Side-chain changes in a minibinder against a Sphingobium DUF1330 protein

The target was a DUF1330 domain-containing protein from an unclassified Sphingobium.

Target sequence: MTIYIVSAMDKHDERLYAEYEADAHATFAGHDDIEILAISDHVRAIEGEPPGQRMVLIRAADEAAFDRWYHSPAYQAAKAKRLAASHARFTVMLD

Starting binder sequence: MSERRRRRRRNIELVGKLRAGRARGMSAREAVRAVRGELKKDISFAKSALRYVRRLARVDFGNRETLEELADALEEMIEELEQ

The predicted pose of the binder on its target:
Amino acid sequence: MTIYIVSAMDKHDERLYAEYEADAHATFAGHDDIEILAISDHVRAIEGEPPGQRMVLIRAADEAAFDRWYHSPAYQAAKAKRLAASHARFTVMLD
Amino acid sequence: MSERRRRRRRNIELVGKLRAGRARGMSAREAVRAVRGELKKDISFAKSALRYVRRLARVDFGNRETLEELADALEEMIEELEQ
């Protein structure tokens, strides 16, 4: 069953975050069942408050597909850079 | 692995190299020149990679400018290689 992942965060180290992005992008090469749907650094509120400066929307073929990618050694190594370069607001699954 | 899957993987790997170069401080032209040999060996792949970068720029709004610079540099390189 198709699922969606939504993340919100604030970057505080742009260079290290760009390194994370390069590493994270490369991890999709082994996971053709994950797709980036949108990434924005200029989140605008229509109602309420924006949850962060940056939001990411990803689609996965199912929860198992997401789990394989998310817990892969390559993505976990990239994630360390993301956590050092940004303040995570949330990462949630819409299933 | 299907041909479509192999093409996707190859595109992603190339763009990953380009983005890594940009993250280390290379210009778009410098990053693309670093993979010139790979592009020269397969112009059809180079054109596929260019299309992929442009599609990525349409969904990755936060990195649009950087991705468009890479696309422009790729297009310039392809034109050079085809002469």

All structures and outcomes described here were computed, and none has been tested by experiment.

The first mutant combined R5Q and A23F in the binder's first helix. R5 had formed a salt bridge with target D32, and A23 had rested against target A18 and E19. Predicted affinity decreased, and the starting design remained the baseline. Q5 kept only a hydrogen bond to D32, F23 lay against target R15, and binder R19 lost its salt bridge to target E21. The missing charge, the added bulk or both may have been responsible.

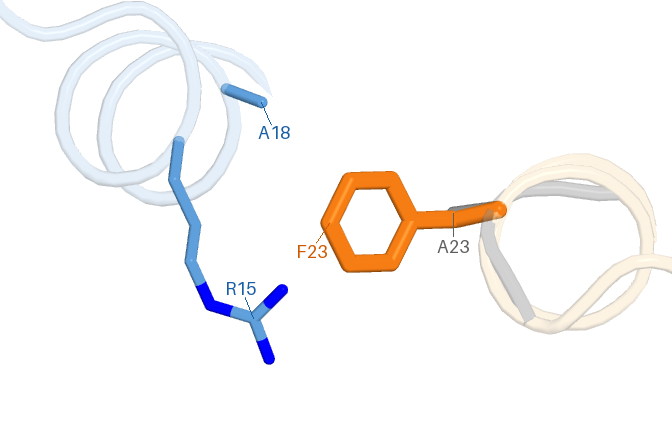
A23F near target R15 and A18, with the old binder laid onto the new pose; the old side chain is gray, the new one orange and target residues blue. Dashes in these pictures mark polar contacts in a single prediction; the text follows the consensus of the predictions, so the two can differ.

Next came R8E with Y52F. Binder R8 had hydrogen-bonded to the backbone of target F28, H31 and I34 while lying against D32, and Y52, in the third helix, had packed against and hydrogen-bonded to target H25. The mutant came out far behind in the prediction and was dropped. No reliable binding pose emerged. Both changes removed hydrogen-bond donors, but their effects could not be separated here.

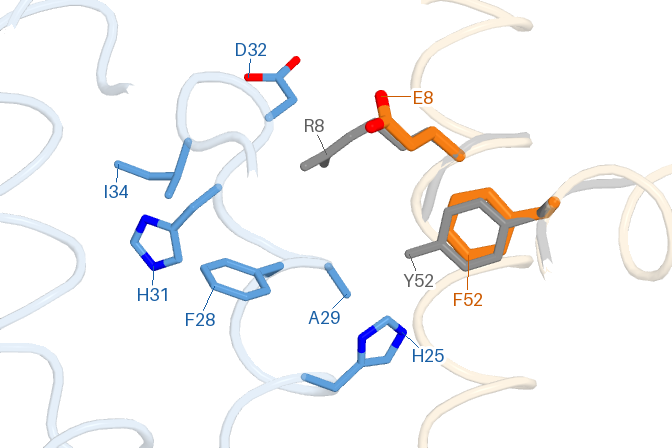
R8E and Y52F laid onto the earlier design's pose, with target H25, F28, A29, H31, D32 and I34.

R8E was then made alone, again replacing the arginine that reached the target backbone. Predicted affinity fell sharply, and the baseline stood. The pose was again uncertain. Glutamate cannot donate hydrogen bonds to backbone carbonyls and would probably be repelled by target D32. Since this change sufficed for a large loss, the effect of Y52F remained unknown.

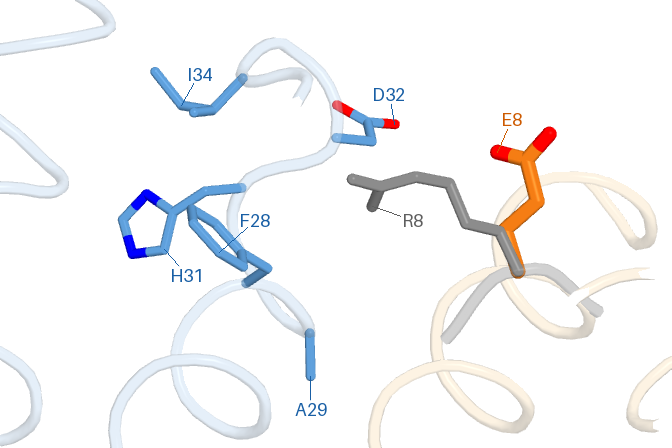
R8E with target F28, A29, H31, D32 and I34.

Another mutant put tyrosine at the same site, R8Y, together with R24H, where the binder's arginine had only grazed target R15. It finished far behind the baseline in the prediction and was set aside. It could not be placed on the target with confidence. R8Y was the likelier cause, as tyrosine lacks arginine's charge and multiple donors, though it was not tested alone.

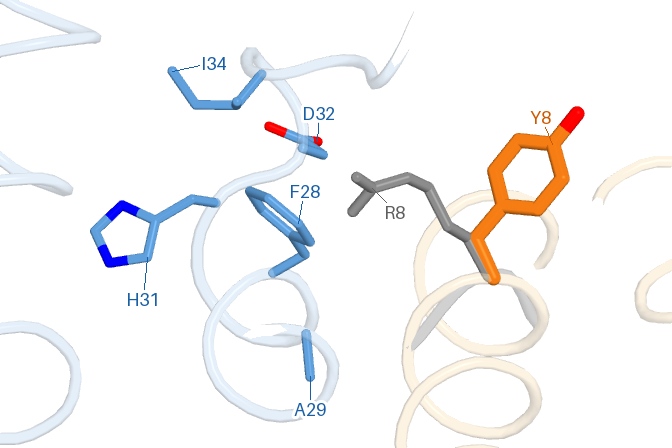
R8Y laid onto the earlier design's pose, with target F28, A29, H31, D32 and I34.

G16S added a small side chain in the first helix, where glycine had made only faint contact with target A22 and H25. Predicted affinity increased greatly, and this mutant became the baseline. S16 packed against target A26. It probably filled a small gap between the helices, and serine is also generally more comfortable in a helix than glycine.

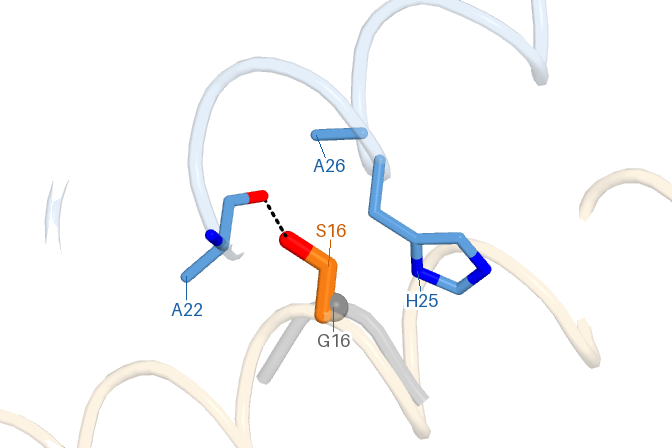
G16S with target A22, H25 and A26.

I12M was paired with L56V. Binder I12 had nestled against target H25, A26, F28 and A29, while L56, in the third helix, had scarcely reached H25. The pair lowered predicted affinity and was not kept. V56 packed against H25, but M12 no longer touched A26. Binder R8 gained a salt bridge to target D32 while losing its bond to the H31 backbone. Flexible methionine may have fitted less snugly than branched isoleucine, although valine could have shared the blame.

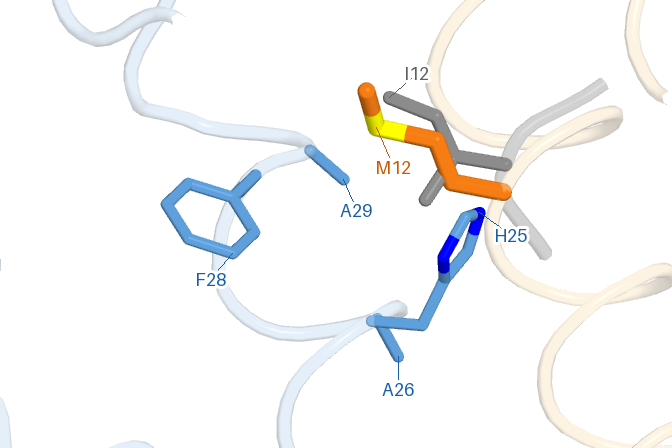
I12M with target H25, A26, F28 and A29.

D60N removed a charge from the binder loop after the third helix, where aspartate had packed against target I39 close to the like-charged E21. Predicted affinity was essentially unchanged, so D60 stayed. N60 hydrogen-bonded to the I39 backbone, but binder F61 and G62 lost their own backbone bonds to that residue. Any relief of repulsion may have been offset by poorer pairing with the target strand.

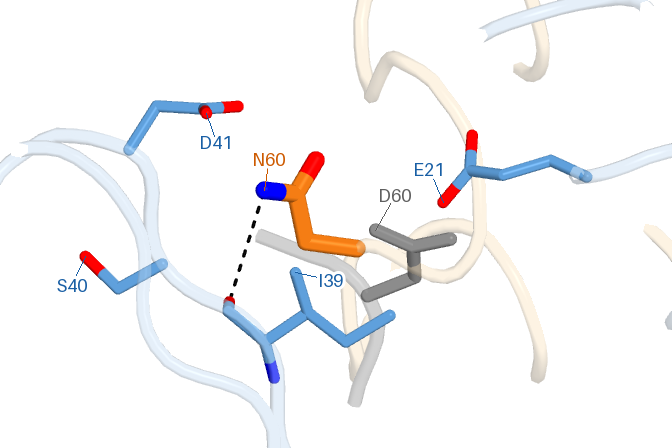
D60N with target E21, I39, S40 and D41.

I12M returned alongside D60M, replacing the isoleucine on the target's H25 to A29 patch and the aspartate beside target E21 and I39. The prediction put this mutant far behind, and it was discarded. M12 again missed A26, while M60 still packed against I39. Hydrogen bonds appeared from binder R19 to target H25 and from binder N63 to target R54, so the contacts did not explain the size of the loss.

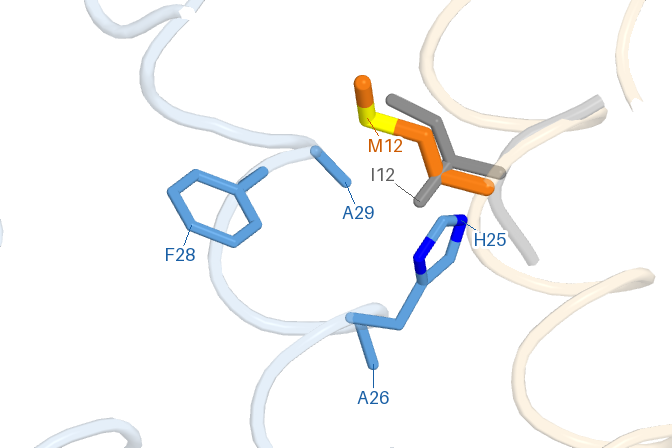
I12M with target H25, A26, F28 and A29.

I12M was also combined with Y52W, altering two binder residues that had touched target H25, the tyrosine through a hydrogen bond as well as packing. Predicted affinity dropped steeply, leaving the baseline in place. No dependable pose was found. Tryptophan is larger than tyrosine and lacks its hydroxyl, so it may have crowded H25. Still, every mutant containing M12 had fallen behind in the prediction, and neither change was isolated.

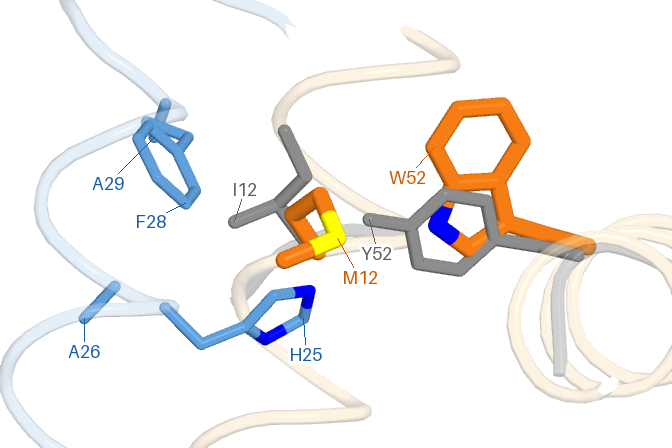
I12M and Y52W laid onto the earlier design's pose, with target H25, A26, F28 and A29.

L56Y replaced the binder leucine that had just brushed target H25. This mutant came out ahead in the prediction and was adopted as the baseline. Y56 packed against both H25 and I36. The ring probably spanned the space between the target's helix and strand better than leucine had.

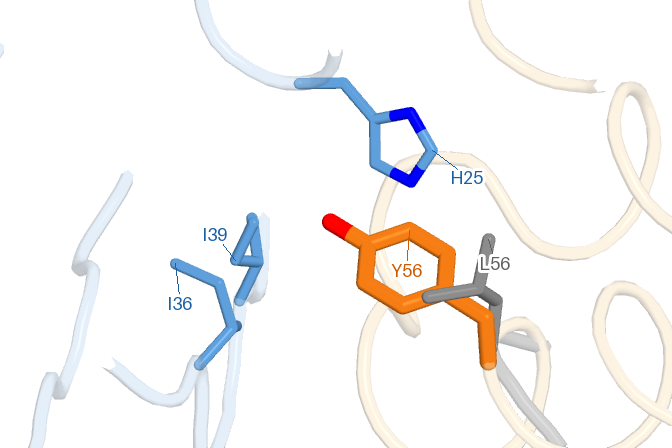
L56Y with target H25, I36 and I39.

D60N was tried again, now with F61R. Binder D60 had sat against target I39 near E21, while F61 had covered target A38, I39 and S40 and formed a backbone hydrogen bond with I39. Predicted affinity increased, and both changes were carried forward. N60 packed against I39, R61 kept the backbone bond without the ring's packing, and binder G62 gained a backbone bond to target R54. The loop may have benefited from becoming less negative near E21. D60N alone had been neutral on an earlier baseline, which suggested a role for F61R or the combination without proving it.

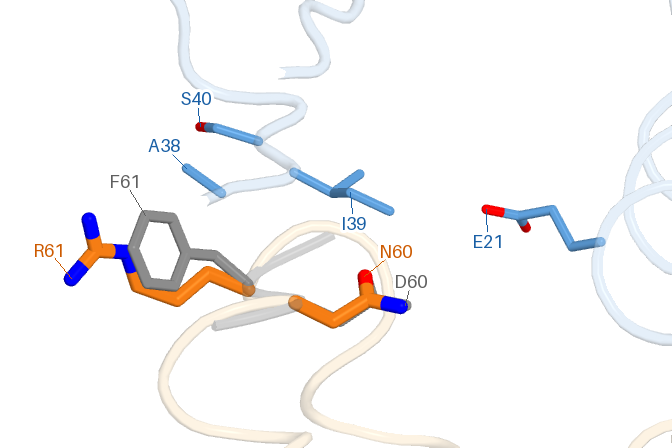
F61R and D60N with target E21, A38, I39 and S40.

R5K exchanged one positive residue for another where the binder packed against target D32 and formed a salt bridge with it. The prediction was about level, and R5 was retained. Lysine reproduced both interactions, suggesting that either basic side chain could serve here.

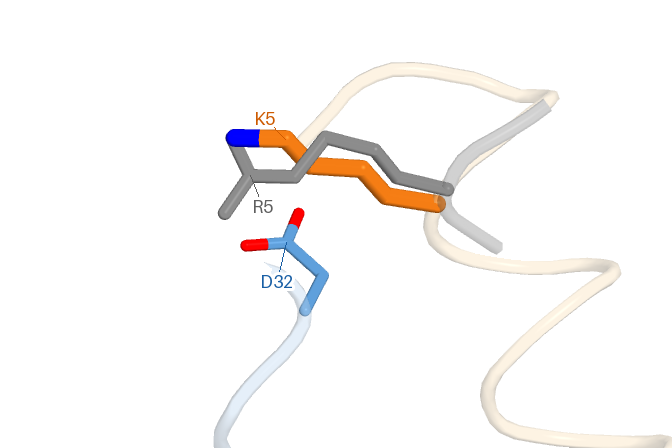
R5K with target D32.

R19M and A20L were made together in the first helix. Binder R19 had formed a salt bridge with target E21, packed against A22 and hydrogen-bonded to H25, whereas binder A20 had hardly touched A22. The mutant came out ahead in the prediction and became the baseline. M19 lay along target E21, A22 and H25, and L20 against target E19 and A22. Binder S16 gained hydrogen bonds to target H25 and the A26 backbone, and binder R24 formed a salt bridge with target E19. Broader nonpolar contact and these new bonds apparently outweighed the lost salt bridge, though the credit could not be divided between the changes.

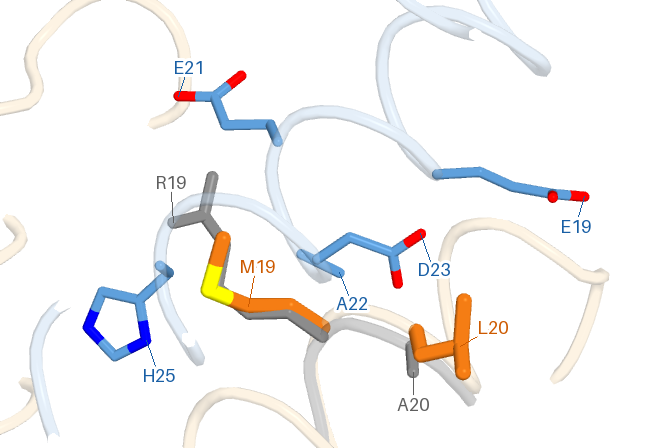
R19M and A20L with target E19, E21, A22, D23 and H25.

L20N was then combined with A23E. Binder L20 had packed against target E19 and A22, and A23 against target A18 and E19, with its backbone hydrogen-bonded to target R15. Predicted affinity decreased greatly, and neither change was kept. N20 made little contact, E23 touched only A18, and the salt bridge from binder R24 to target E19 disappeared. Polar side chains probably covered this patch poorly, and the glutamate brought negative charge to an already acidic helix.

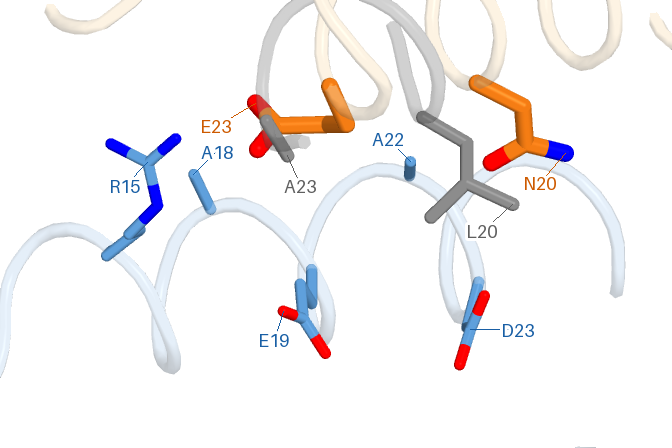
A23E and L20N with target R15, A18, E19, A22 and D23.

L20D and Y56R replaced the binder leucine on target E19 and A22 and the tyrosine on target H25. This pair landed far behind in the prediction, so the baseline held. R56 still lay against H25, but D20 gave up the packing and sat near the like-charged target D23. Binder S16 lost its hydrogen bonds to H25 and A26, bonding to the target's A22 backbone instead. Repulsion and lost packing at position 20 were plausible causes, and removing the ring at 56 may have added to them.

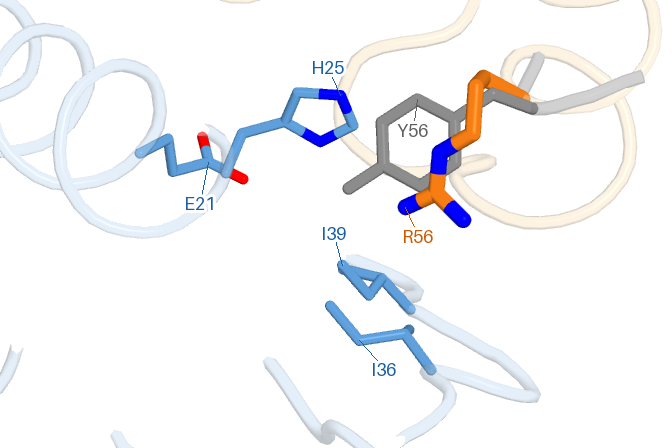
Y56R with target E21, H25, I36 and I39.

N60F replaced the loop asparagine, which in this baseline hydrogen-bonded to target E21 and packed against I39. Predicted affinity declined, and N60 stayed. F60 still touched I39 but could not bond to E21. The bonds from binder G62 to the I39 backbone and from R8 to the target's H31 backbone were also lost. A small polar residue seemed to suit this site better than a large nonpolar one, in keeping with the earlier result for the mutant containing D60M.

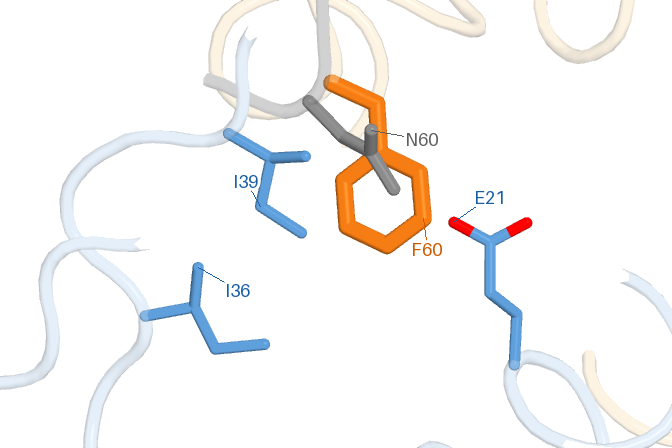
N60F with target E21, I36 and I39.

R61S shortened a binder residue that had engaged target I39 only through its backbone. The prediction showed no appreciable difference, and R61 was retained. S61 preserved that bond and added a side-chain hydrogen bond to the I39 backbone. The main chain evidently mattered more here than arginine's charge, which was therefore unlikely to explain the earlier gain.

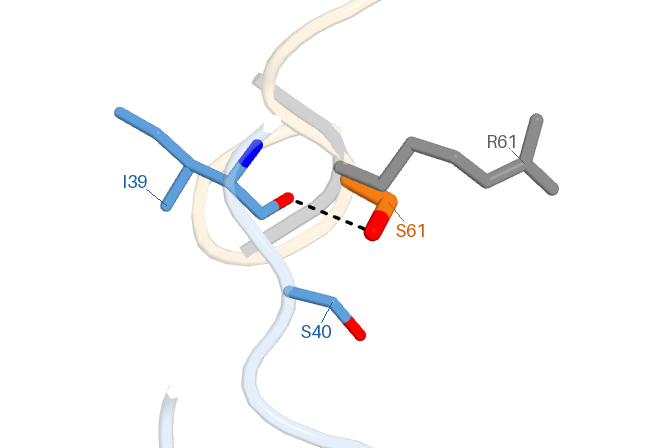
R61S with target I39 and S40.

R8Y was revisited with R24N. Binder R8 had bonded to the backbone of target F28 and H31 and lain against D32, while R24 had paired with target E19 near the like-charged K81. The mutant came out behind in the prediction and was dropped. Y8 made no lasting contact, and N24 only skimmed target R15 and E19. Losing either arginine could have mattered. The setback was smaller than with R8Y and R24H, perhaps because the rest of the interface now offered more support.

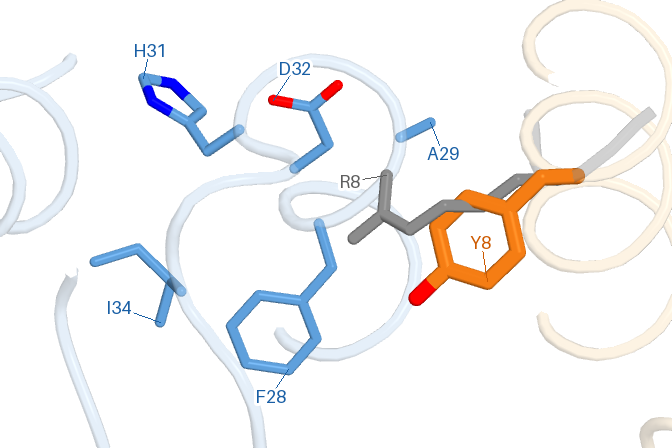
R8Y with target F28, A29, H31, D32 and I34.

S16G restored the binder's original glycine, removing a serine that had packed against target A26 and hydrogen-bonded to its backbone and to H25. Predicted affinity decreased, so S16 was kept. Glycine again made only marginal contact with A22 and H25, and new contacts from binder I12, E13 and V59 apparently did not compensate. The reversal supported the value of serine in a second setting.

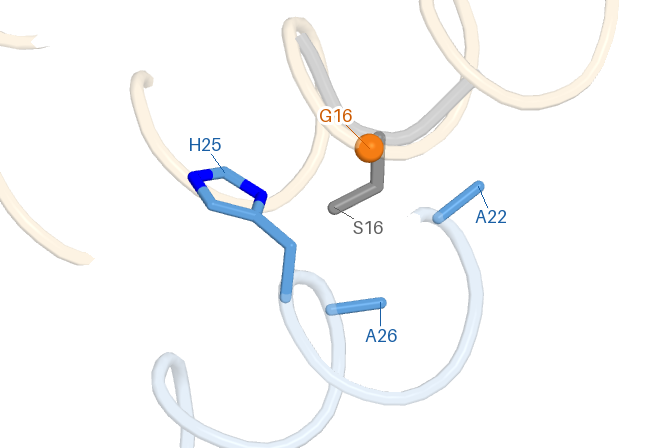
S16G with target A22, H25 and A26.

The best design overall was the baseline reached with R19M and A20L, which also carried G16S, L56Y, D60N and F61R. It came out far ahead of the starting design in the prediction, with a confidently modelled interface.

Final binder sequence: MSERRRRRRRNIELVSKLMLGRARGMSAREAVRAVRGELKKDISFAKSALRYVRRYARVNRGNRETLEELADALEEMIEELEQ

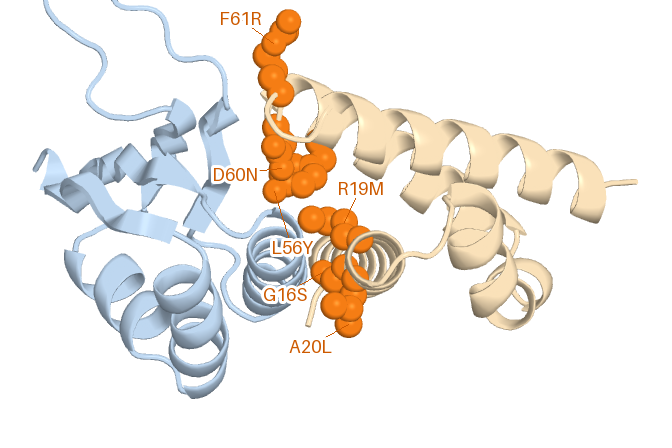
The whole final complex, with the target pale blue, the binder pale orange and side chains that differ from the start as orange spheres.

The predictions favored a binder that covered the target helix around A22, H25 and A26 and was anchored on either side. Near the target's D32 loop, they favored arginine at binder position 8 to bond to the backbone, with arginine or lysine at 5. Along the helix, the preferred binder residues were isoleucine at 12, serine at 16, nonpolar methionine and leucine at 19 and 20, alanine at 23 and arginine at 24, with tyrosines at 52 and 56 against target H25. Of these helix-facing positions, only 16 and 56 were tested alone. At the target strand, the predictions favored backbone pairing of the binder loop with I39, a small polar residue at 60, and either arginine or serine at 61.

They disfavored replacing binder R8, leaving glycine at 16 and putting a large nonpolar side chain at 60. On the less certain evidence of paired changes, they also disfavored methionine at 12, tryptophan at 52, a bulky ring at 23, and polar or acidic residues at 20 and 23, where the binder approached target E19 and D23.